The target was a MoaD/ThiS family protein from an Aerophobetes bacterium.

Target sequence: MKVKVQLRLLKVNDDVEIELKESSTIRHLLEKLVSIYGDDLKKLIYSTRQRFGVMAIVNGERSKLDQKLKHKDELLLILPVVGG

Starting minibinder sequence: DLYDELMEKFDDKKARQWFLKYIAEFLILAYEEYGLELTSKDTRRFANTFLKYIQNAKKKGEPLTEKVMRKLYRKAAREFLKEYFSQ

Co-folded model of the target and the binder:
Amino acid sequence: MKVKVQLRLLKVNDDVEIELKESSTIRHLLEKLVSIYGDDLKKLIYSTRQRFGVMAIVNGERSKLDQKLKHKDELLLILPVVGG
Amino acid sequence: DLYDELMEKFDDKKARQWFLKYIAEFLILAYEEYGLELTSKDTRRFANTFLKYIQNAKKKGEPLTEKVMRKLYRKAAREFLKEYFSQ
Repeated sequence: MKVKVQLRLLKVNDDVEIELKESSTIRHLLEKLVSIYGDDLKKLIYSTRQRFGVMAIVNGERSKLDQKLKHKDELLLILPVVGG
Repeated sequence: DLYDELMEKFDDKKARQWFLKYIAEFLILAYEEYGLELTSKDTRRFANTFLKYIQNAKKKGEPLTEKVMRKLYRKAAREFLKEYFSQ
């Protein structure tokens, strides 16, 4: 299956289409993105101050890392909103 | 939280995604162009300014297309920066 990803992170600002196995999760997508973008993305995802340094939005809705993706899903990866 | 509050402002899932995308783009712009690491208070203030322009466009009957959202983002960004640097 293919998904569209808009990365809007410091040092990683890009639009990309990713091919995944059926029933892949957002965690699987993040692992594949780390293989493409390297340490710049890895450090953002695995921030030691917080569990996850990124927020995933799928088709306009906030998602969890164990959420399964579907063909033609559109993802936005952003820095977490500071505050709350 | 702030995210849940902002998401409740939109029925349209594409408008939500564009709204959040442009907020993220503004944070990147502020850092890259001006060296500013915006606080959560500043981020909320920008988001509220952007929401205000969106509400005004809806009152005028403008559809919330990506093009309209980009225009409103640019207005909000200019207004925020003008105010920020006048303090």

All structures and effects on binding described here came from computational prediction, and none was measured at the bench.

## Candidate 1

The binder variant K13→E + Q17→N + I28→F was predicted to bind far less tightly than the starting design, which remained the current lead. No reliable complex emerged. All three positions lay on helix 2, where K13 had paired with target E61, Q17 had hydrogen-bonded to the backbone of target N59, G60 and E74, and I28 had rested against target R8, L9 and L10. Charge repulsion, a shorter amide or a bulky ring could each have been responsible.

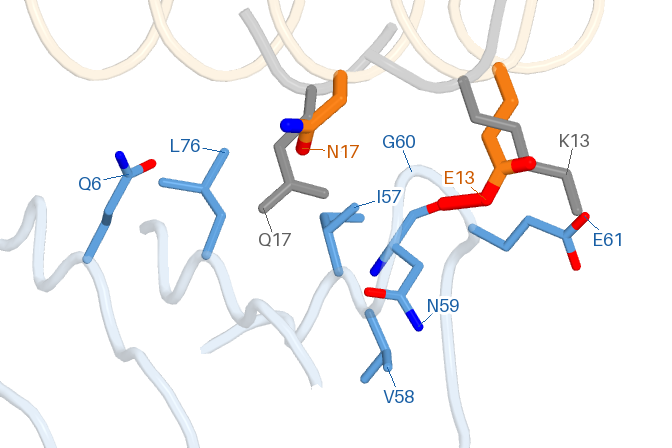
Q17→N and K13→E near target N59, G60 and E61, with old side chains in gray, new ones in orange and target residues in blue. In every panel, a dashed line is a polar contact in that particular model; the text goes by what most predictions agree on, which may be fewer bonds.

## Candidate 2

For Q17→T + A24→D + S40→L, predicted binding was greatly weakened relative to the current lead, and the binder could not be placed with confidence. Threonine was probably too short to reproduce the hydrogen bonds of Q17, while aspartate put a charge where A24 had met hydrophobic target I78. Leucine also added bulk on helix 3, where S40 had touched target V82.

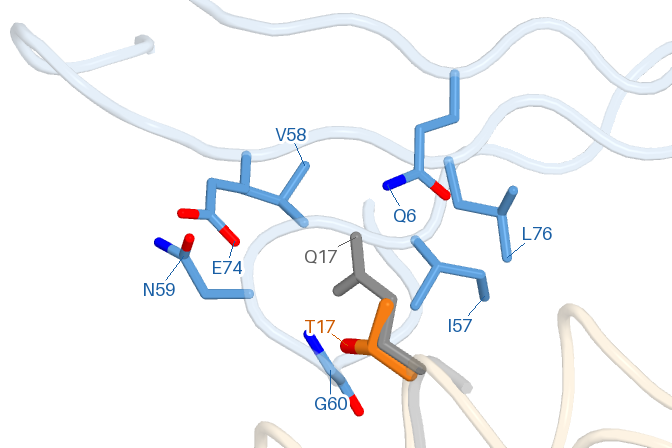
Q17→T near target N59, G60, E74 and L76.

## Candidate 3

K21→R + I28→V + R44→M gave essentially no change in predicted binding and was not kept. On helix 2, arginine lay against target L76 as lysine had, and the smaller V28 retained target R8 and L10 while trading L9 for N13. Position 44, on helix 3, made no lasting contact either way.

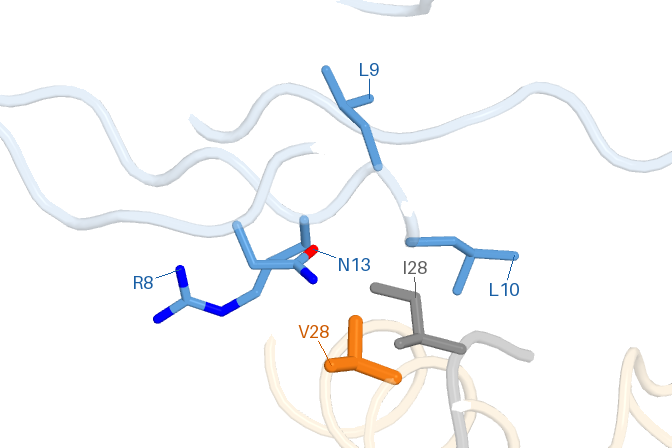
I28→V beside target R8, L9, L10 and N13.

## Candidate 4

Versus the current lead, K14→R + E25→F + Y31→N was predicted to be much the weaker binder, with no dependable docking arrangement. Of these helix 2 residues, K14 had made no stable contact, but E25 had formed a salt bridge with target R8 and Y31 had covered target L10. Removing both the acid and that ring plausibly cost two useful interactions.

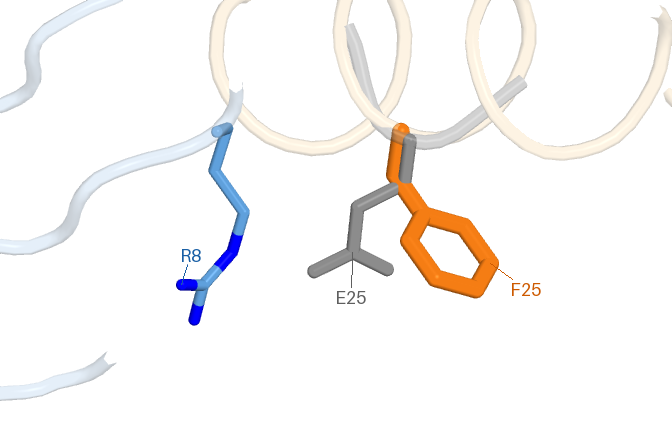
E25→F beside target R8.

## Candidate 5

Taken together, K21→R + L27→R + Y31→F were predicted to tighten binding, and this candidate became the current lead. L27, on helix 2, had had no steady partner, whereas arginine reached target V81 and hydrogen-bonded to the backbone of target L79. R21 stayed on target L76, though close to the like charge of target R8, and F31 only grazed target L10. Binder D1 also picked up target P80 and the V81 backbone. R27 looked the likeliest contributor, since a long hydrogen-bond donor suits an exposed carbonyl, but it was not tested alone.

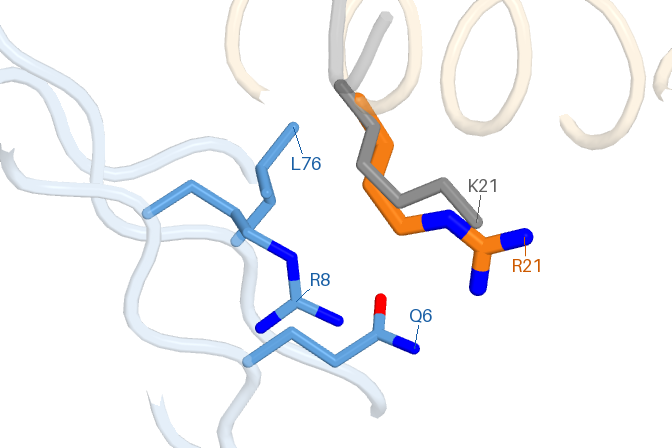
K21→R near target Q6, R8 and L76.

## Candidate 6

With M7→Q + R27→L + R44→Y, the prediction was for weakened binding relative to the current lead. On helix 1, glutamine gave up methionine's packing against target I57. Leucine at 27 could not bond to the backbone of target L79 and merely brushed target L10. A new contact between Y44 and target G83 apparently did not compensate.

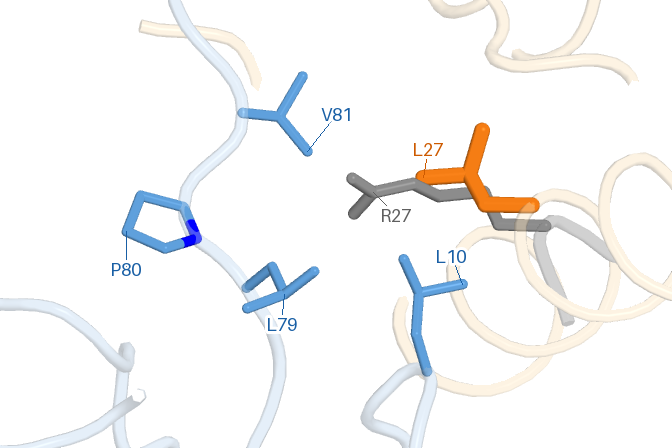
R27→L near target L10, L79, P80 and V81.

## Candidate 7

K13→N + Q17→L + R44→N made a far worse binder in the prediction. Binder position 13 exchanged its salt bridge to target E61 for a hydrogen bond to the backbone of target N59. L17 still touched target L76 but had no polar group for glutamine's backbone bonds, and position 44 remained unengaged. The polar losses along helix 2 were the probable cause.

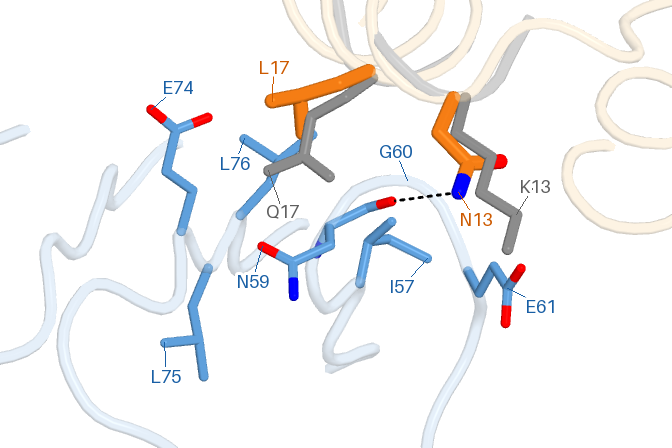
Q17→L and K13→N near target N59, G60, E61 and L76.

## Candidate 8

Against the current lead, A24→E + E25→D + R44→L was computed to be by far the weaker binder. The local contacts explained little: E24 still met target R8 and I78, D25 kept the salt bridge to target R8 though not the packing, and L44 had no stable partner. A larger, charged residue at 24 may have nudged the binder aside, since its D1 lost hold of target P80 and V81.

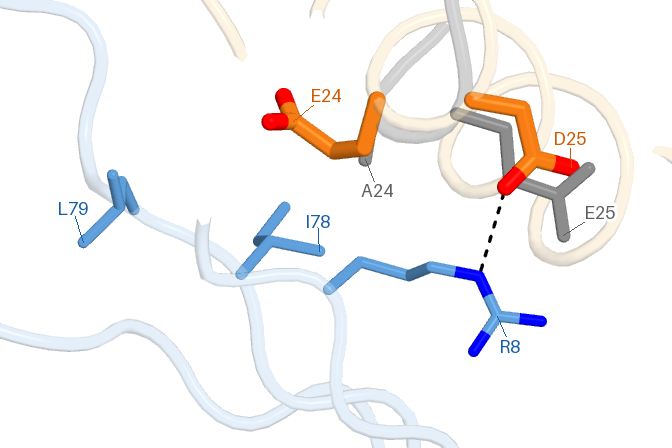
A24→E and E25→D beside target R8, I78 and L79.

## Candidate 9

The Q17→M + R27→V + E32→D variant was expected to bind about as tightly as the current lead, which stayed in place. Methionine lost glutamine's hydrogen bonds but spread across target I57, N59, G60 and E74 through L76. V27 lost arginine's contacts, and position 32 had none before or after. Broader packing at 17 may have offset the missing polar interactions.

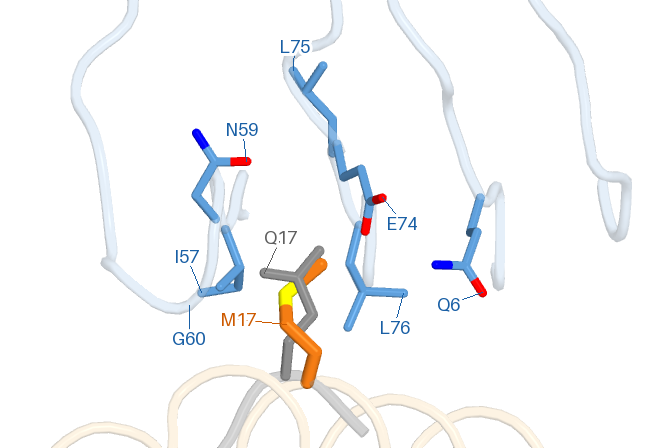
Q17→M among target I57, N59, G60, E74, L75 and L76.

## Candidate 10

For L2→Q + K13→H + L20→Y, modelled binding fell below that of the current lead. Q2, on helix 1, let go of target V81, and H13 replaced the salt bridge to target E61 with a bond to the N59 backbone. On helix 2, Y20 added target M55 and I78 to leucine's contact with I57, so a wider footprint there did not guarantee a better result.

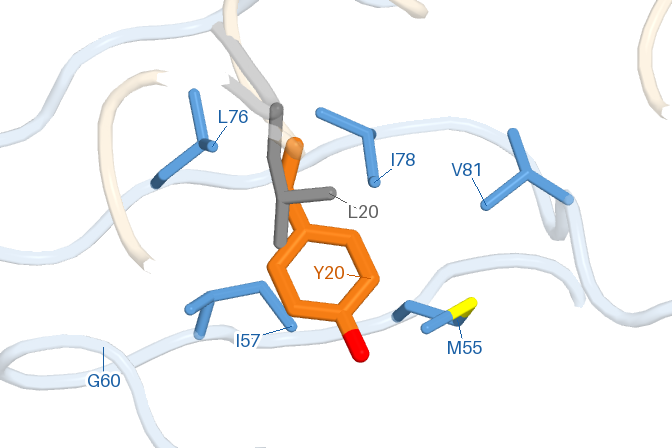
L20→Y against target M55, I57 and I78.

## Candidate 11

L29→Y + S40→A + K71→R left predicted binding about the same and was set aside. Neither position 29 on helix 2 nor position 71 on helix 4 engaged the target. Alanine at 40 skimmed target V81 through G84 just as serine had, suggesting that the hydroxyl mattered little.

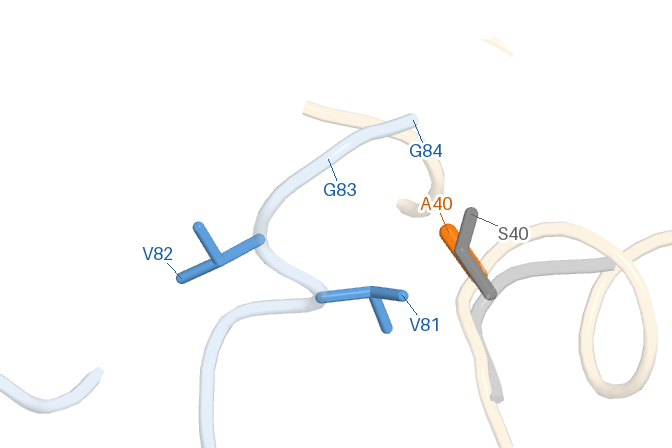
S40→A near target V81, V82, G83 and G84.

## Candidate 12

Versus the current lead, E25→D + I28→V + S40→A was predicted to be the stronger binder, and all three replacements were carried forward. D25 kept its salt bridge to target R8 without packing against it, V28 retained target R8 and N13 but left L10, and A40 remained peripheral.

The gains appeared elsewhere. Q17 bonded to the backbone of target I57, E32 bonded to target N13, and R21 met target Q6 and no longer sat close to target R8. Shorter side chains may have let helix 2 settle more comfortably. Each replacement had already appeared in a neutral or much weaker candidate, so the combination seemed to matter.

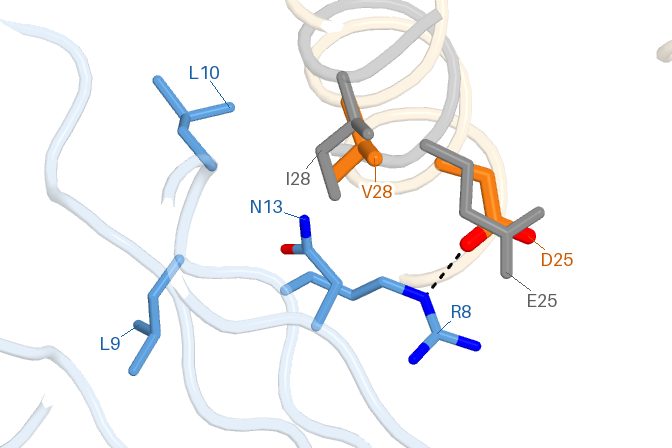
I28→V and E25→D beside target R8, L9, L10 and N13.

## Candidate 13

Taken as a set, D1→E + M7→F + L20→E were predicted to loosen binding greatly, leaving no trustworthy complex. In the current lead, the N-terminal D1 touched target M55, P80 and V81, M7 lay on target I57 and R62, and L20 also covered I57. Burying a carboxylate against that isoleucine was a likely penalty, though the other replacements could have contributed.

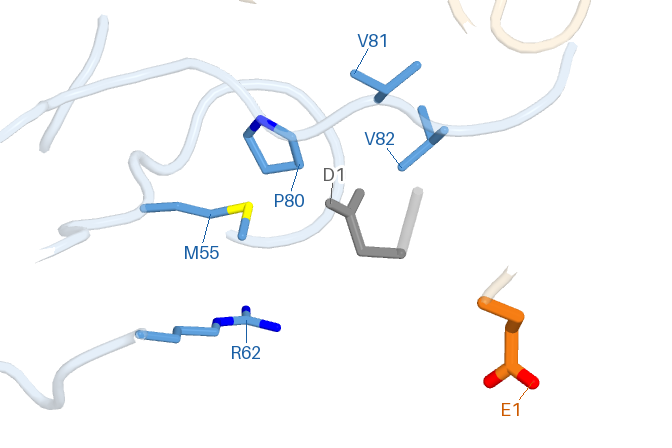
D1→E near target M55, R62, P80 and V81, with the variant superimposed on the earlier design's pose.

## Candidate 14

With L2→V + L29→Y + K71→R, predicted binding was effectively unchanged, and the current lead stood. Valine preserved the hydrophobic contact with target V81 and added a main-chain hydrogen bond to it, without evident benefit. Binder positions 29 and 71 again stayed out of the interface.

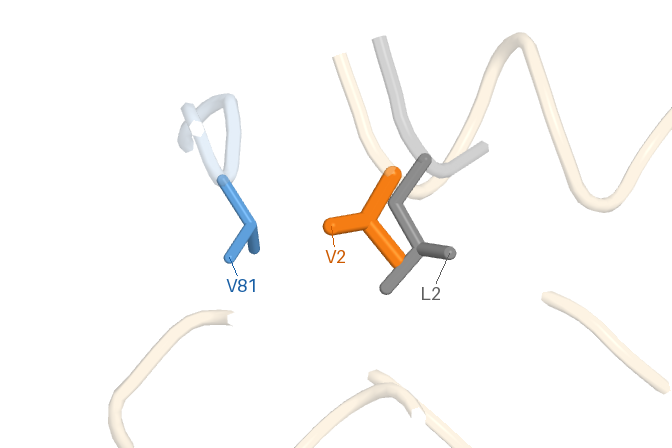
L2→V beside target V81.

## Candidate 15

R16→F + Q17→F + R27→Q gave a much worse binder by prediction, with no convincing placement on the target. These helix 2 residues had all bonded to target backbone: R16 at G60, Q17 at I57, N59 and G60, and R27 at L79 and P80. Phenylalanine side chains cannot make those bonds, and glutamine probably lacked arginine's reach.

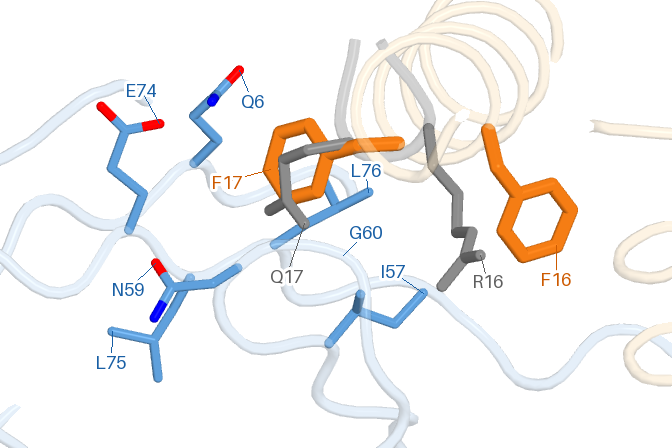
Q17→F and R16→F near target I57, N59, G60 and L76.

## Candidate 16

Compared with the current lead, Y3→W + K13→D + E37→D was modelled as an equally good binder and was not adopted. On helix 1, W3 kept tyrosine's contacts with target M55, I78 and V81 and added a bond to the L79 backbone. D13 faced target E61 with a like charge, and the shortened loop residue D37 nearly lost target L10. Either tryptophan offset these costs or they were small to begin with.

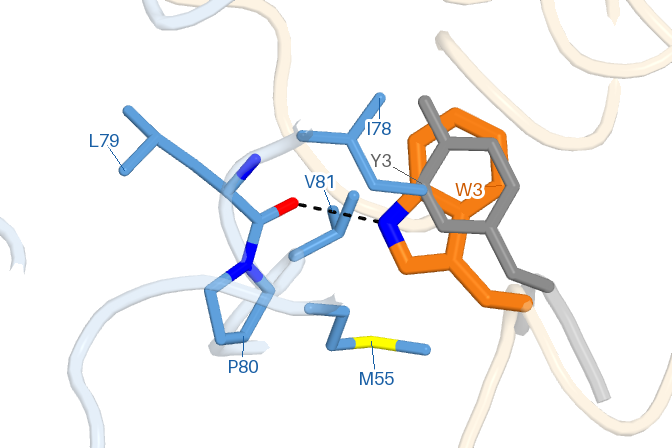
Y3→W among target M55, I78, L79 and V81.

## Candidate 17

The R27→Y + E32→K + E33→R variant was expected to bind less tightly than the current lead. Y27 packed against target L10, L79, V81 and V82 but lost arginine's backbone bonds. Further along helix 2, K32 gave up the hydrogen bond to target N13, while position 33 stayed unengaged. Binder residues 1 to 3 also lost their contacts with target V81, perhaps displaced by the ring.

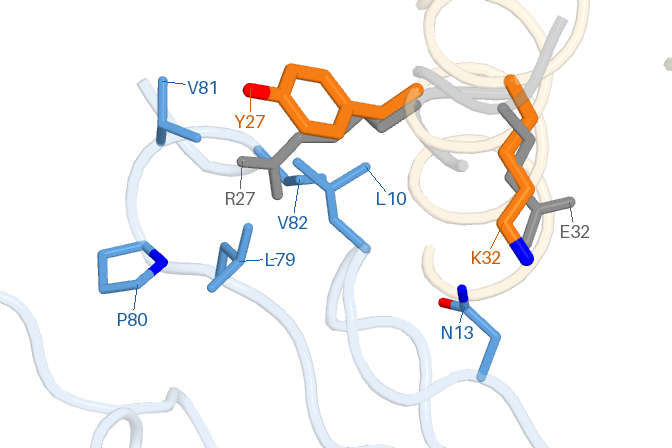
R27→Y and E32→K near target L10, N13, L79 and V81.

## Candidate 18

For L2→E + M7→F + R27→L, computed binding dropped sharply relative to the current lead. E2 left hydrophobic target V81 for G84, and L27 again lacked arginine's contacts, whereas F7 still covered target I57 and R62. Releasing target V81 from two sides at once was a plausible explanation.

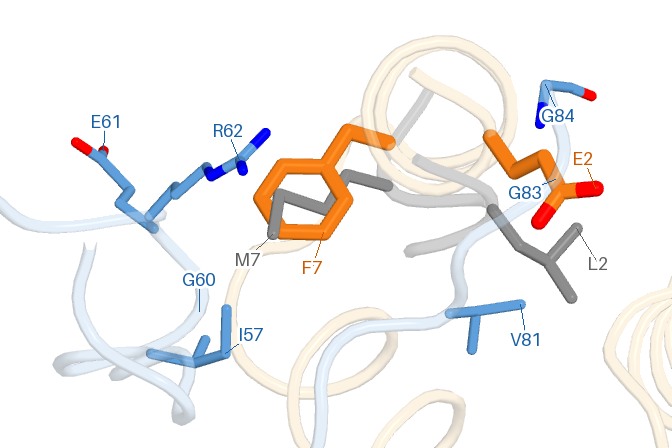
M7→F and L2→E near target I57, R62, V81 and G84.

## Candidate 19

D1→K + K13→Q + R21→N produced a far worse predicted binder, with no well-defined complex. Lysine reversed the charge of a residue that had bonded to the backbone of target V81, glutamine removed the charge opposite target E61, and asparagine was probably too short to span target Q6 and L76. Their separate effects could not be resolved.

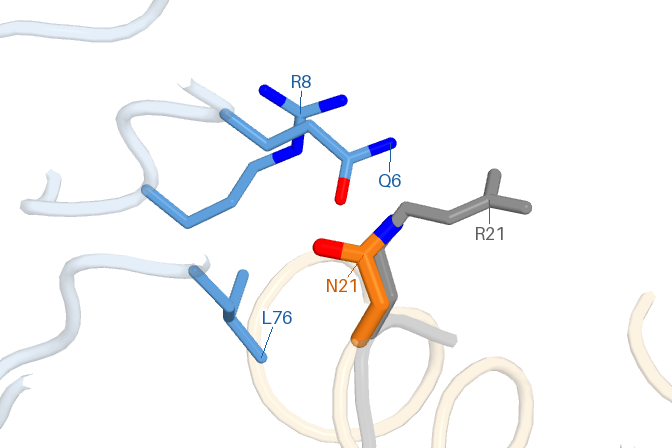
R21→N near target Q6, R8 and L76, with the variant overlaid on the earlier design's pose.

## The resulting design

Candidate 12 was the best overall and was predicted to bind far better than the start, with a confidently modelled interface. It carried K21→R + L27→R + Y31→F from candidate 5, together with E25→D + I28→V + S40→A.

Final sequence: DLYDELMEKFDDKKARQWFLRYIADFRVLAFEEYGLELTAKDTRRFANTFLKYIQNAKKKGEPLTEKVMRKLYRKAAREFLKEYFSQ

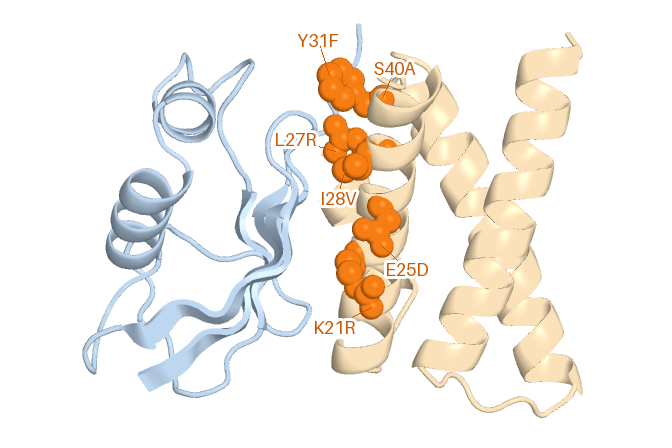
The whole final complex, with the target in pale blue, the binder in pale orange and side chains that differ from the start as orange spheres.

## What this target wants

The predictions favored a helix 2 that hydrogen-bonded to exposed target backbone in two places: R16 and Q17 around target G60, and R27 at target L79 and P80. Every candidate that removed R27 fared worse except the one carrying M17, which was also the only tolerated replacement of Q17. Since replacements always came in groups, these assignments remained inferences.

Between those anchors, the models favored hydrophobic cover for target M55, I57, I78 and V81, supplied by leucine or valine at binder position 2, an aromatic ring at 3, methionine at 7 and leucine at 20. Around target R8 they preferred compact residues, with alanine at 24, an acid at 25 and valine at 28. At the rim, binder D1 met target V81, R21 lay on target L76, F31 on target L10 and K11, and E32 bonded to target N13.

The changes to avoid, by these predictions, were acids at binder positions 2, 20 or 24, loss of the acid at 25, and short or aromatic side chains at 17. The salt bridge from K13 to target E61 was dispensable in at least one combination, and binder positions 29, 44 and 71 showed little to gain.